A nanobody against a CoA-binding protein, one candidate at a time

The target was a CoA-binding protein from the Bacteroidota/Chlorobiota group.

Target sequence: MGMKDILEKVNTIAVIGFSGDSNRPSNIIGKYLSEKGYKVYGVNPNLWRKKVDDVNIVKRISKLPEKIDLFNIFRNPEFLPEVVQEIAALPYKPHAIWTQLGVINAKAKAFAEENGIKYIEDECIYLIHRNEFK

Starting nanobody, numbered sequentially along the chain: QVQLQESGGGLVQAGGSLRLSCAASRSIDKLFLMNWYRQPPGMQRELVATILVGDLPNYADSVKGRFTISRDRARNTVYLQMNSLKPEDTGVYYCNAGKTLATWDGGNNYWGQGTQVTVSS

Co-folded model of the target and the binder:
Amino acid sequence: MGMKDILEKVNTIAVIGFSGDSNRPSNIIGKYLSEKGYKVYGVNPNLWRKKVDDVNIVKRISKLPEKIDLFNIFRNPEFLPEVVQEIAALPYKPHAIWTQLGVINAKAKAFAEENGIKYIEDECIYLIHRNEFK
Amino acid sequence: QVQLQESGGGLVQAGGSLRLSCAASRSIDKLFLMNWYRQPPGMQRELVATILVGDLPNYADSVKGRFTISRDRARNTVYLQMNSLKPEDTGVYYCNAGKTLATWDGGNNYWGQGTQVTVSS
């Protein structure tokens, strides 16, 4: 399943490392996805707000209130193995894990793939969406 | 290492326009985040505009509708078109670029030396 096919199929997206700062890529891109019709959640243990614009915020992946089709990850690459382990421990399997440009961790990728989770690494979800849809 | 050089600053009357340029010494293909900051006299540096890879812009509220950020990959240059300038837009404008879209990049940023913009009433 290619990147375009994934974006056509998914409805819920969790932005891991979502920032409340409108200057940060995770905020800008999360907002873009929301404006394009995806249901977007932000996951950030250090964000004290429950909502930023139209994005509902939770502190942990385990607190997401519904099944998530796609995890879009902006976190510091050092934390990716932990993040992927949390996703793999869910009682369901997402359509994909998608790490943004510069978010690269070979250990996390290997672990996700060993657990049968589609893993898109080092790709800009905004750029793919814009180029493939319109 | 990437070097950034701003140009296009100067003295302009309120209501006027300026176009700032930020030229990179190398290809900007791997500079996924490029920003304009400004430092007003006696104040801290503040963000003015951002452009992400794929030319997705974002603006500070104080400049929305007046400023436009854009880029020219062929010239390795980012622009800030500043219209309807006000005295409060006065300051040193800095170009900034980053190589990652991660939430935290360990300070992997590049800064220009700045260009002065002075808006007289």

All structures and binding outcomes here were predicted by computer, and none was measured in an experiment.

1. The first candidate was F32→Y + G98→N. In the binder's CDR1 loop, F32 rested against target L101, while G98 in CDR3 had no lasting target contact. The pair was superior to the start by the score and became the incumbent. Y32 still met target L101, N98 found no steady partner, and binder N58 lost its contact with target I28. The contacts did not explain the gain.

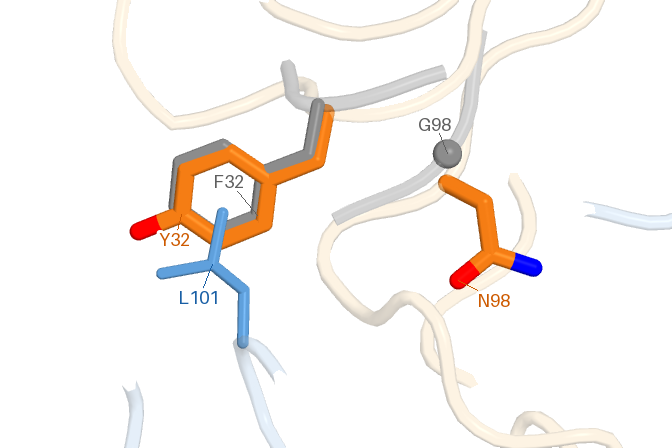
F32→Y + G98→N with target L101, showing old side chains in gray, new ones in orange and target residues in blue. Dashes in these pictures mark polar contacts in a single prediction; a bond that most other predictions lack is treated as absent in the text.

2. L33→Y replaced a CDR1 leucine that lay against target P25. This candidate was expected to be a stronger binder, and the substitution was kept. Y33 retained that contact and added a hydrogen bond to the backbone of target N23, although binder W104 lost touch with target N76. Tyrosine probably suited the spot by offering both a ring to cover the proline and a hydroxyl to reach the loop.

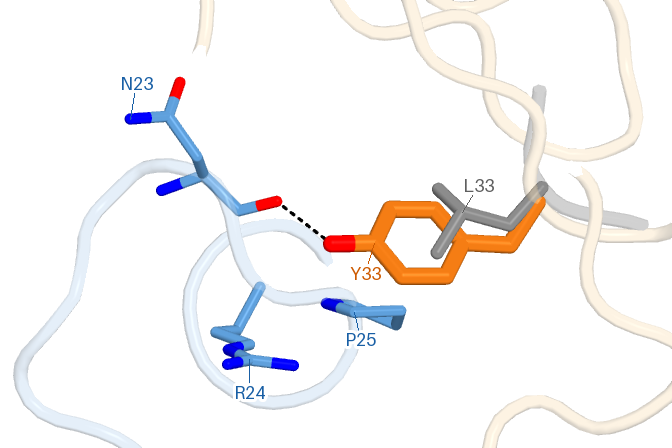
L33→Y beside target N23, R24 and P25.

3. Next came L56→V + A102→I. L56 in CDR2 touched target I28 and Y126, and A102 in CDR3 only grazed target F74, R75, N76, L101 and V103. By the score, the result was far inferior to the incumbent. No reliable pose emerged. Valine may have been too short, or isoleucine too bulky, but the two effects could not be separated.

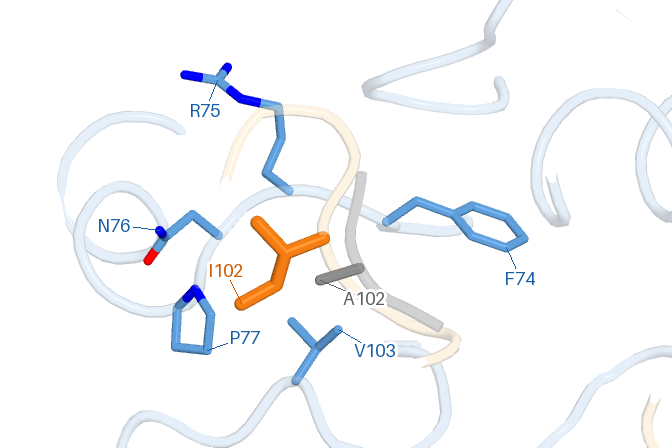
A102→I laid onto the earlier design's pose, near target F74, R75, N76 and P77.

4. Y59→F + T103→V removed a hydroxyl at each position. Y59 in CDR2 brushed target N23, while T103 in CDR3 made hydrogen bonds to the backbones of target G17 and F74. A stronger binder was expected, and both substitutions joined the incumbent. F59 stayed peripheral, while binder V103 traded those bonds for contact with target P25. Binder A102 now met target F74 and R75, and binder W104 regained target N76. CDR3 may have settled more snugly, though neither substitution was tested alone.

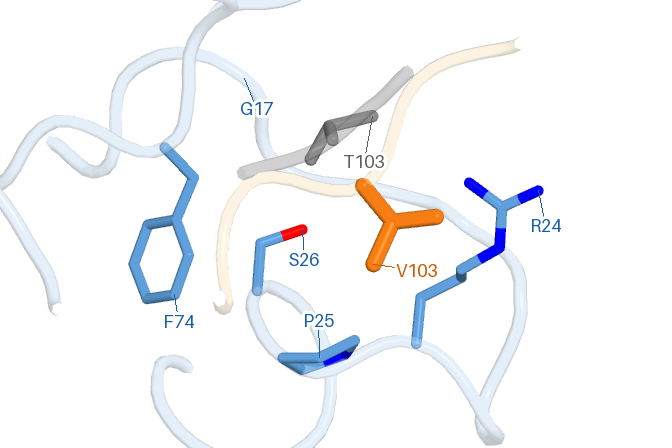
T103→V among target G17, R24, P25, S26 and F74.

5. Both halves of T50→Y + L52→V lay in CDR2, where T50 scarcely reached target N23 and L52 covered target P25, I28 and I29. The candidate was expected to be a much weaker binder and was dropped. It could not be placed on the target with confidence. Shortening the leucine may have uncovered a hydrophobic patch, or the large tyrosine may have crowded the interface.

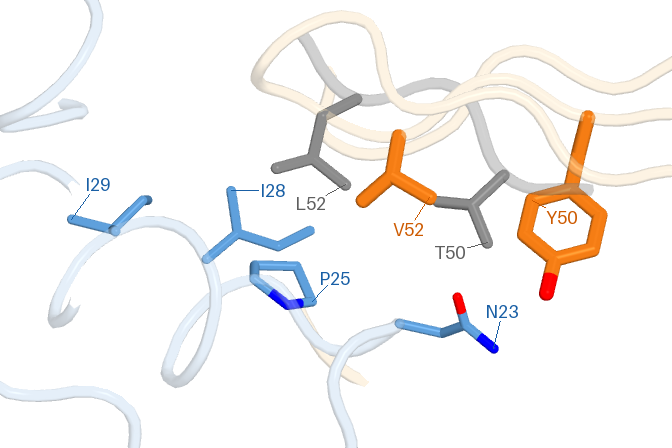
T50→Y + L52→V with target N23, P25, I28 and I29.

6. L101→F enlarged a CDR3 residue nestled among target P25, F74, Q100 and L101, with a backbone hydrogen bond to the last of these. It was inferior by the score, so leucine stayed. F101 kept those contacts and reached target I29 and C124. Other contacts appeared too, but binder Y33 and N58 lost their hydrogen bonds to target N23, and binder V53 left target L101. The ring seemingly fitted at its neighbors' expense.

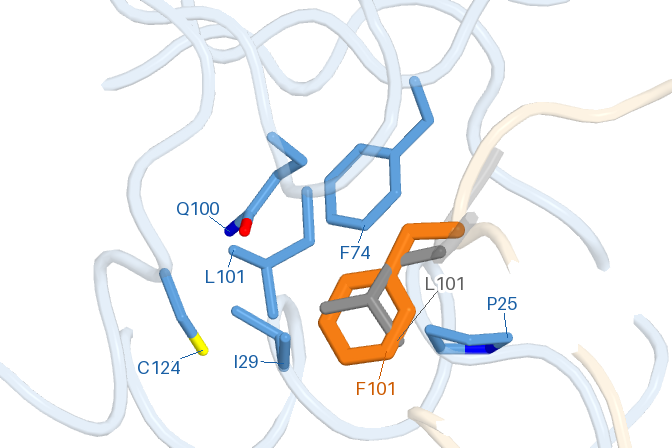
Binder L101→F surrounded by target P25, I29, F74, Q100, L101 and C124.

7. A102→S + W104→Y altered two CDR3 residues, the alanine lying against target F74 and R75 and the tryptophan against target N76 and P77. The prediction was for a far weaker binder than the incumbent. S102 kept target R75 and hydrogen-bonded to the backbone of target N76, but Y104 had no stable contact, and binder V103 left target P25. The new bond probably could not repay the lost packing.

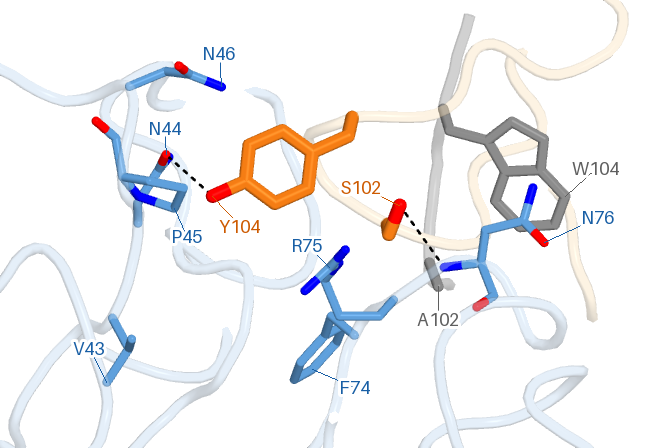
A102→S + W104→Y near target N44, P45, F74, R75 and N76.

8. Y32→K + L56→K put lysines where the binder touched target L101 and Y126, respectively. This pair was far inferior by the score and was discarded. With no dependable pose, the cause remained uncertain. Burying a charge against a hydrophobic surface is generally costly, and either lysine could have paid that price.

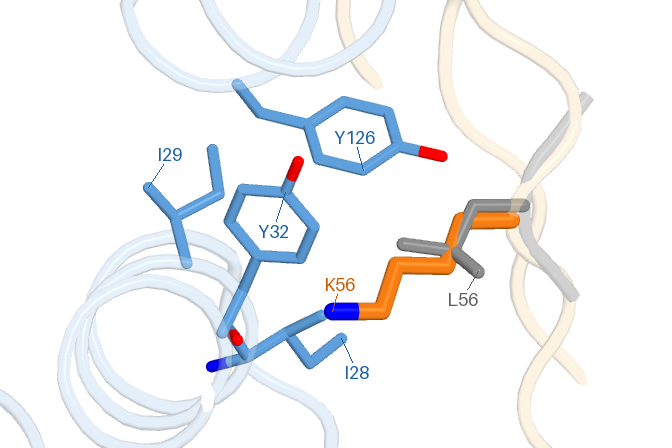
L56→K laid onto the earlier design's pose, with target I28, I29, Y32 and Y126.

9. T100→S trimmed a methyl group from a CDR3 residue that hydrogen-bonded to the backbone of target L101 and touched target G102. Expected binding was about unchanged, and the incumbent stood. Serine preserved both interactions, suggesting that the methyl mattered little. Elsewhere, binder L101 gained target C124 while binder V103 lost target P25.

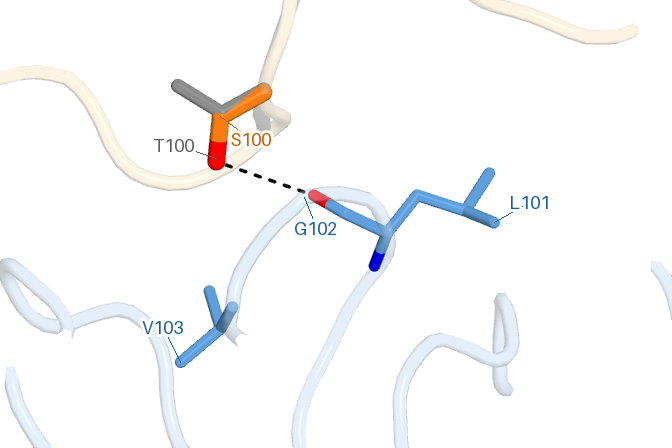
T100→S beside target L101, G102 and V103.

10. Y33→W exchanged the CDR1 tyrosine that covered target P25 and bonded to the backbone of target N23. The candidate was expected to be a weaker binder, so tyrosine remained. W33 lay against target R24 and P25 without the hydrogen bond, and binder V103 slipped off target P25. Leucine had lacked that bond too, which suggested that it counted for more than extra bulk.

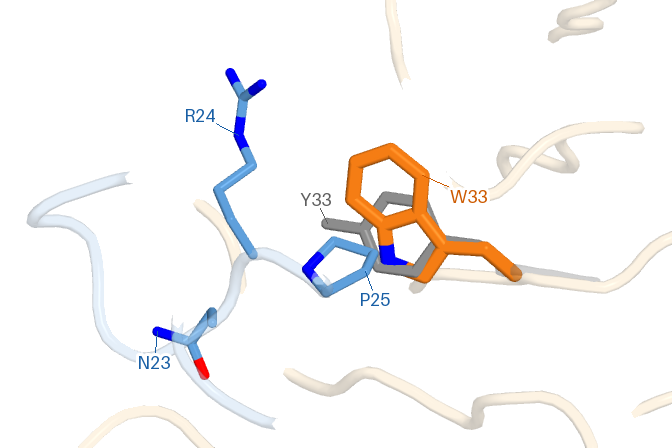
Y33→W with target N23, R24 and P25.

11. T50→Q + L101→Y changed a CDR2 residue at the fringe of target N23 and the CDR3 leucine seated among target P25, F74, Q100 and L101. By the score it was inferior, and neither substitution was kept. The binder adopted a different pose, with Q50 bonding to the backbone of target N23. Y101 now lay against target R75, N76 and P77, its backbone bonded to target R24. The leucine's pocket may have been a poor fit for a larger, more polar side chain.

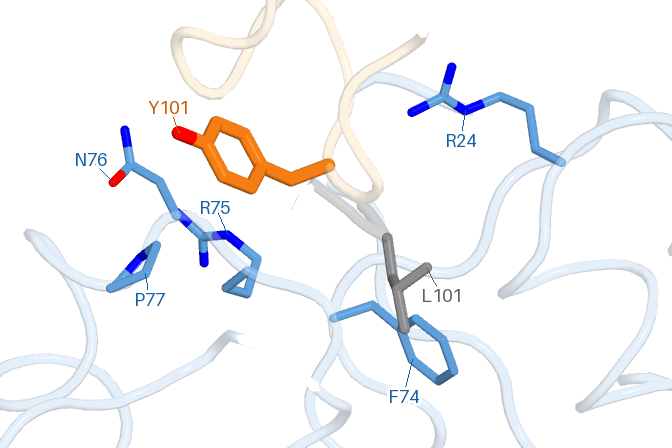
Binder L101→Y near target R24, F74, R75, N76 and P77, with the old binder laid onto the new pose.

12. N58→H + L101→A shrank the same pocket leucine and replaced a CDR2 asparagine that hydrogen-bonded to target N23 and the backbone of target S22. A much weaker binder was expected, leaving the incumbent in place. H58 bonded to target S22 and touched target N23 and I28. A101 kept its backbone bond but packed only against target F74, and binder Y33 and T100 lost their bonds to the target backbone. An underfilled pocket was a plausible cause, though histidine may have contributed.

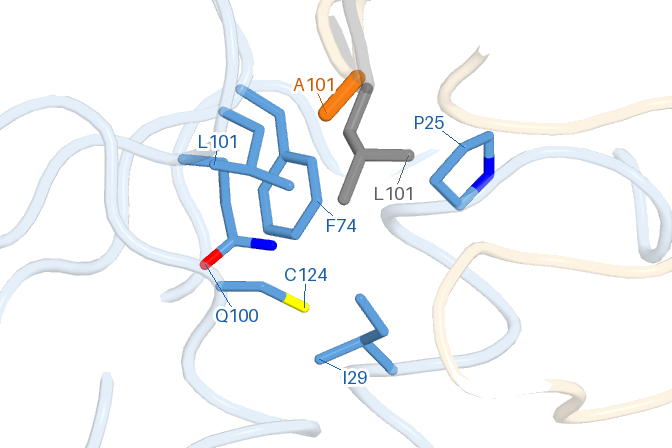
Binder L101→A among target P25, I29, F74, Q100, L101 and C124.

13. Y32→E placed an acid in CDR1 where a ring had leaned on target L101. It proved far inferior to the incumbent by the score. E32 made no persistent contact and the pose shifted. Despite new contacts elsewhere, binder V53 lost its packing against target L101, and binder T100 its hydrogen bond there. That leucine apparently favored an uncharged ring, consistent with the phenylalanine, tyrosine and lysine variants.

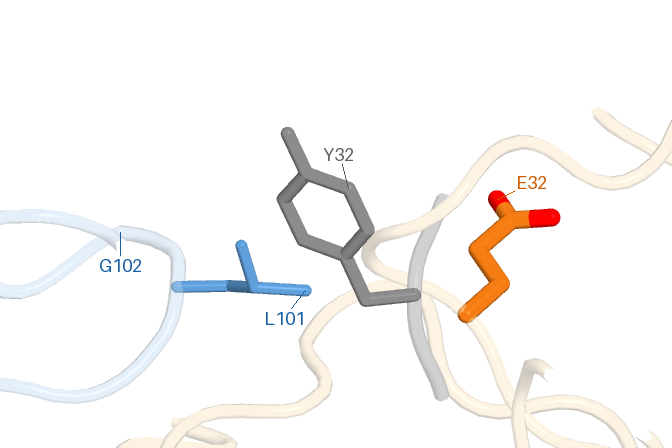
Binder Y32→E beside target L101 and G102.

14. G54→D added a side chain to a CDR2 glycine whose backbone hydrogen-bonded to target R130. The candidate was roughly level by the score, and glycine was retained. D54 found no steady partner. Its neighbor D55 formed a salt bridge with target R130, while binder V53 lost target L101, so gains and losses may have cancelled.

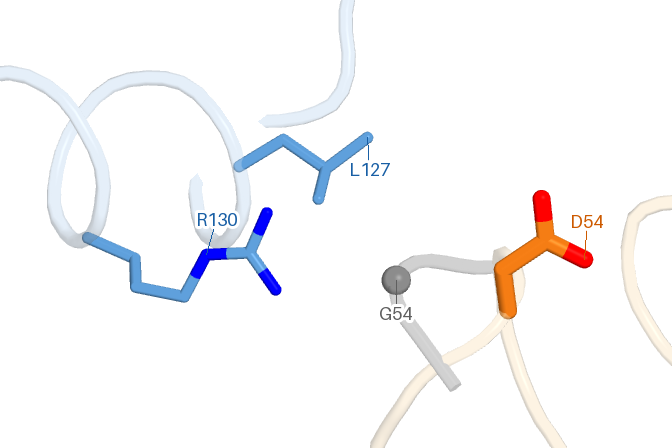
G54→D near target L127 and R130.

15. V53→P + V103→G replaced two valines, one in CDR2 touching target L101 and L127, the other in CDR3 touching target P25. The result was expected to be a weaker binder and was set aside. P53 met target L101 and C124, and G103 made backbone hydrogen bonds to target R24 and F74. Binder W104 moved from target N76 and P77 to target G17, N44 and P45. Proline restricts a backbone and glycine loosens it, so either could have reshaped its loop unfavorably.

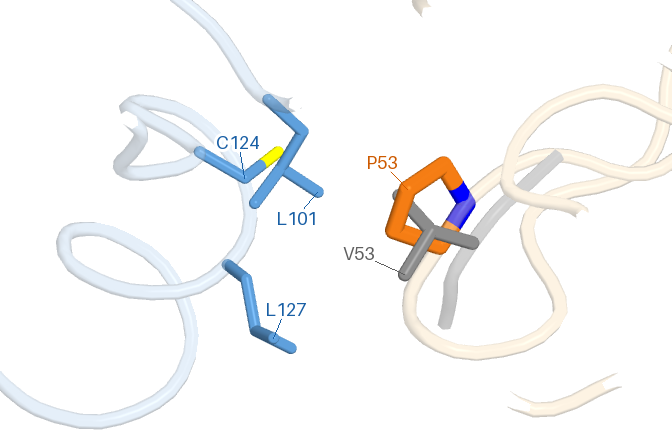
V53→P with target L101, C124 and L127.

16. L56→E + N58→S changed the CDR2 leucine resting on target Y126 and the asparagine bonded to target S22 and N23. The score marked it as far inferior to the incumbent. E56 still touched target Y126, adding a hydrogen bond to it and a salt bridge with target R130, but S58 had no lasting contact. Those additions perhaps failed to offset the asparagine's lost bonds and the cost of stripping water from glutamate.

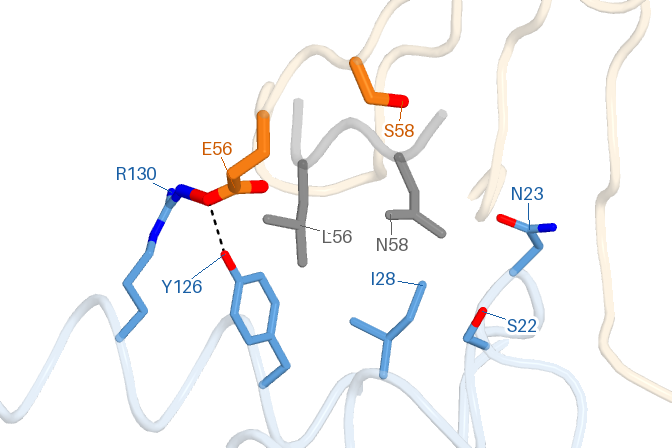
L56→E + N58→S with target S22, N23, I28, Y126 and R130.

17. Y33→D put a short acid in place of the CDR1 ring spanning target P25 and the backbone of target N23. It was expected to be a far weaker binder and was not adopted. No trustworthy pose was found. Aspartate probably failed at both of tyrosine's jobs, having little surface to cover a proline and normally no side-chain hydrogen to donate.

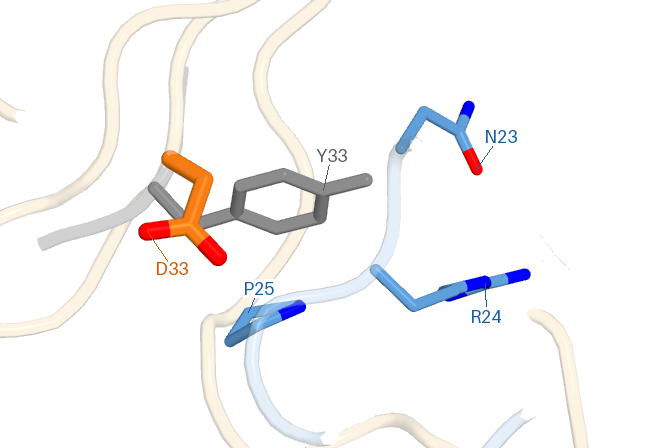
Y33→D beside target N23, R24 and P25.

The best design overall was candidate 4, carrying F32→Y + L33→Y + Y59→F + G98→N + T103→V. It was expected to be a much stronger binder than the start, and its interface was predicted with confidence.

Final sequence: QVQLQESGGGLVQAGGSLRLSCAASRSIDKLYYMNWYRQPPGMQRELVATILVGDLPNFADSVKGRFTISRDRARNTVYLQMNSLKPEDTGVYYCNANKTLAVWDGGNNYWGQGTQVTVSS

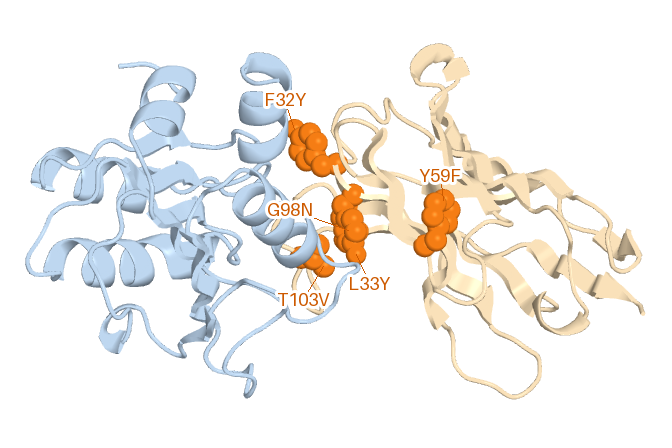
The final complex, with the target in pale blue, the binder in pale orange and side chains that differ from the start as orange spheres.

Against this target, the predictions favored closely fitted hydrophobic contacts edged with neutral hydrogen bonds. The clearest preference was for tyrosine at binder position 33, covering target P25 and bonding to the backbone of target N23. Binder position 32 did best with an aromatic ring against target L101, and position 101 with leucine in the pocket beside target P25 and F74. At binder position 100, either small hydroxyl-bearing side chain served.

Paired substitutions gave less certain support to nonpolar binder L52, V53 and L56, to N58 bonding with target S22 and N23, and to a small A102, nonpolar V103 and broad W104 in CDR3. The predictions argued against charges at binder positions 32, 33 and probably 56, against enlarging or apparently shrinking binder L101, and against gaining new contacts at the cost of the existing hydrogen bonds to target N23.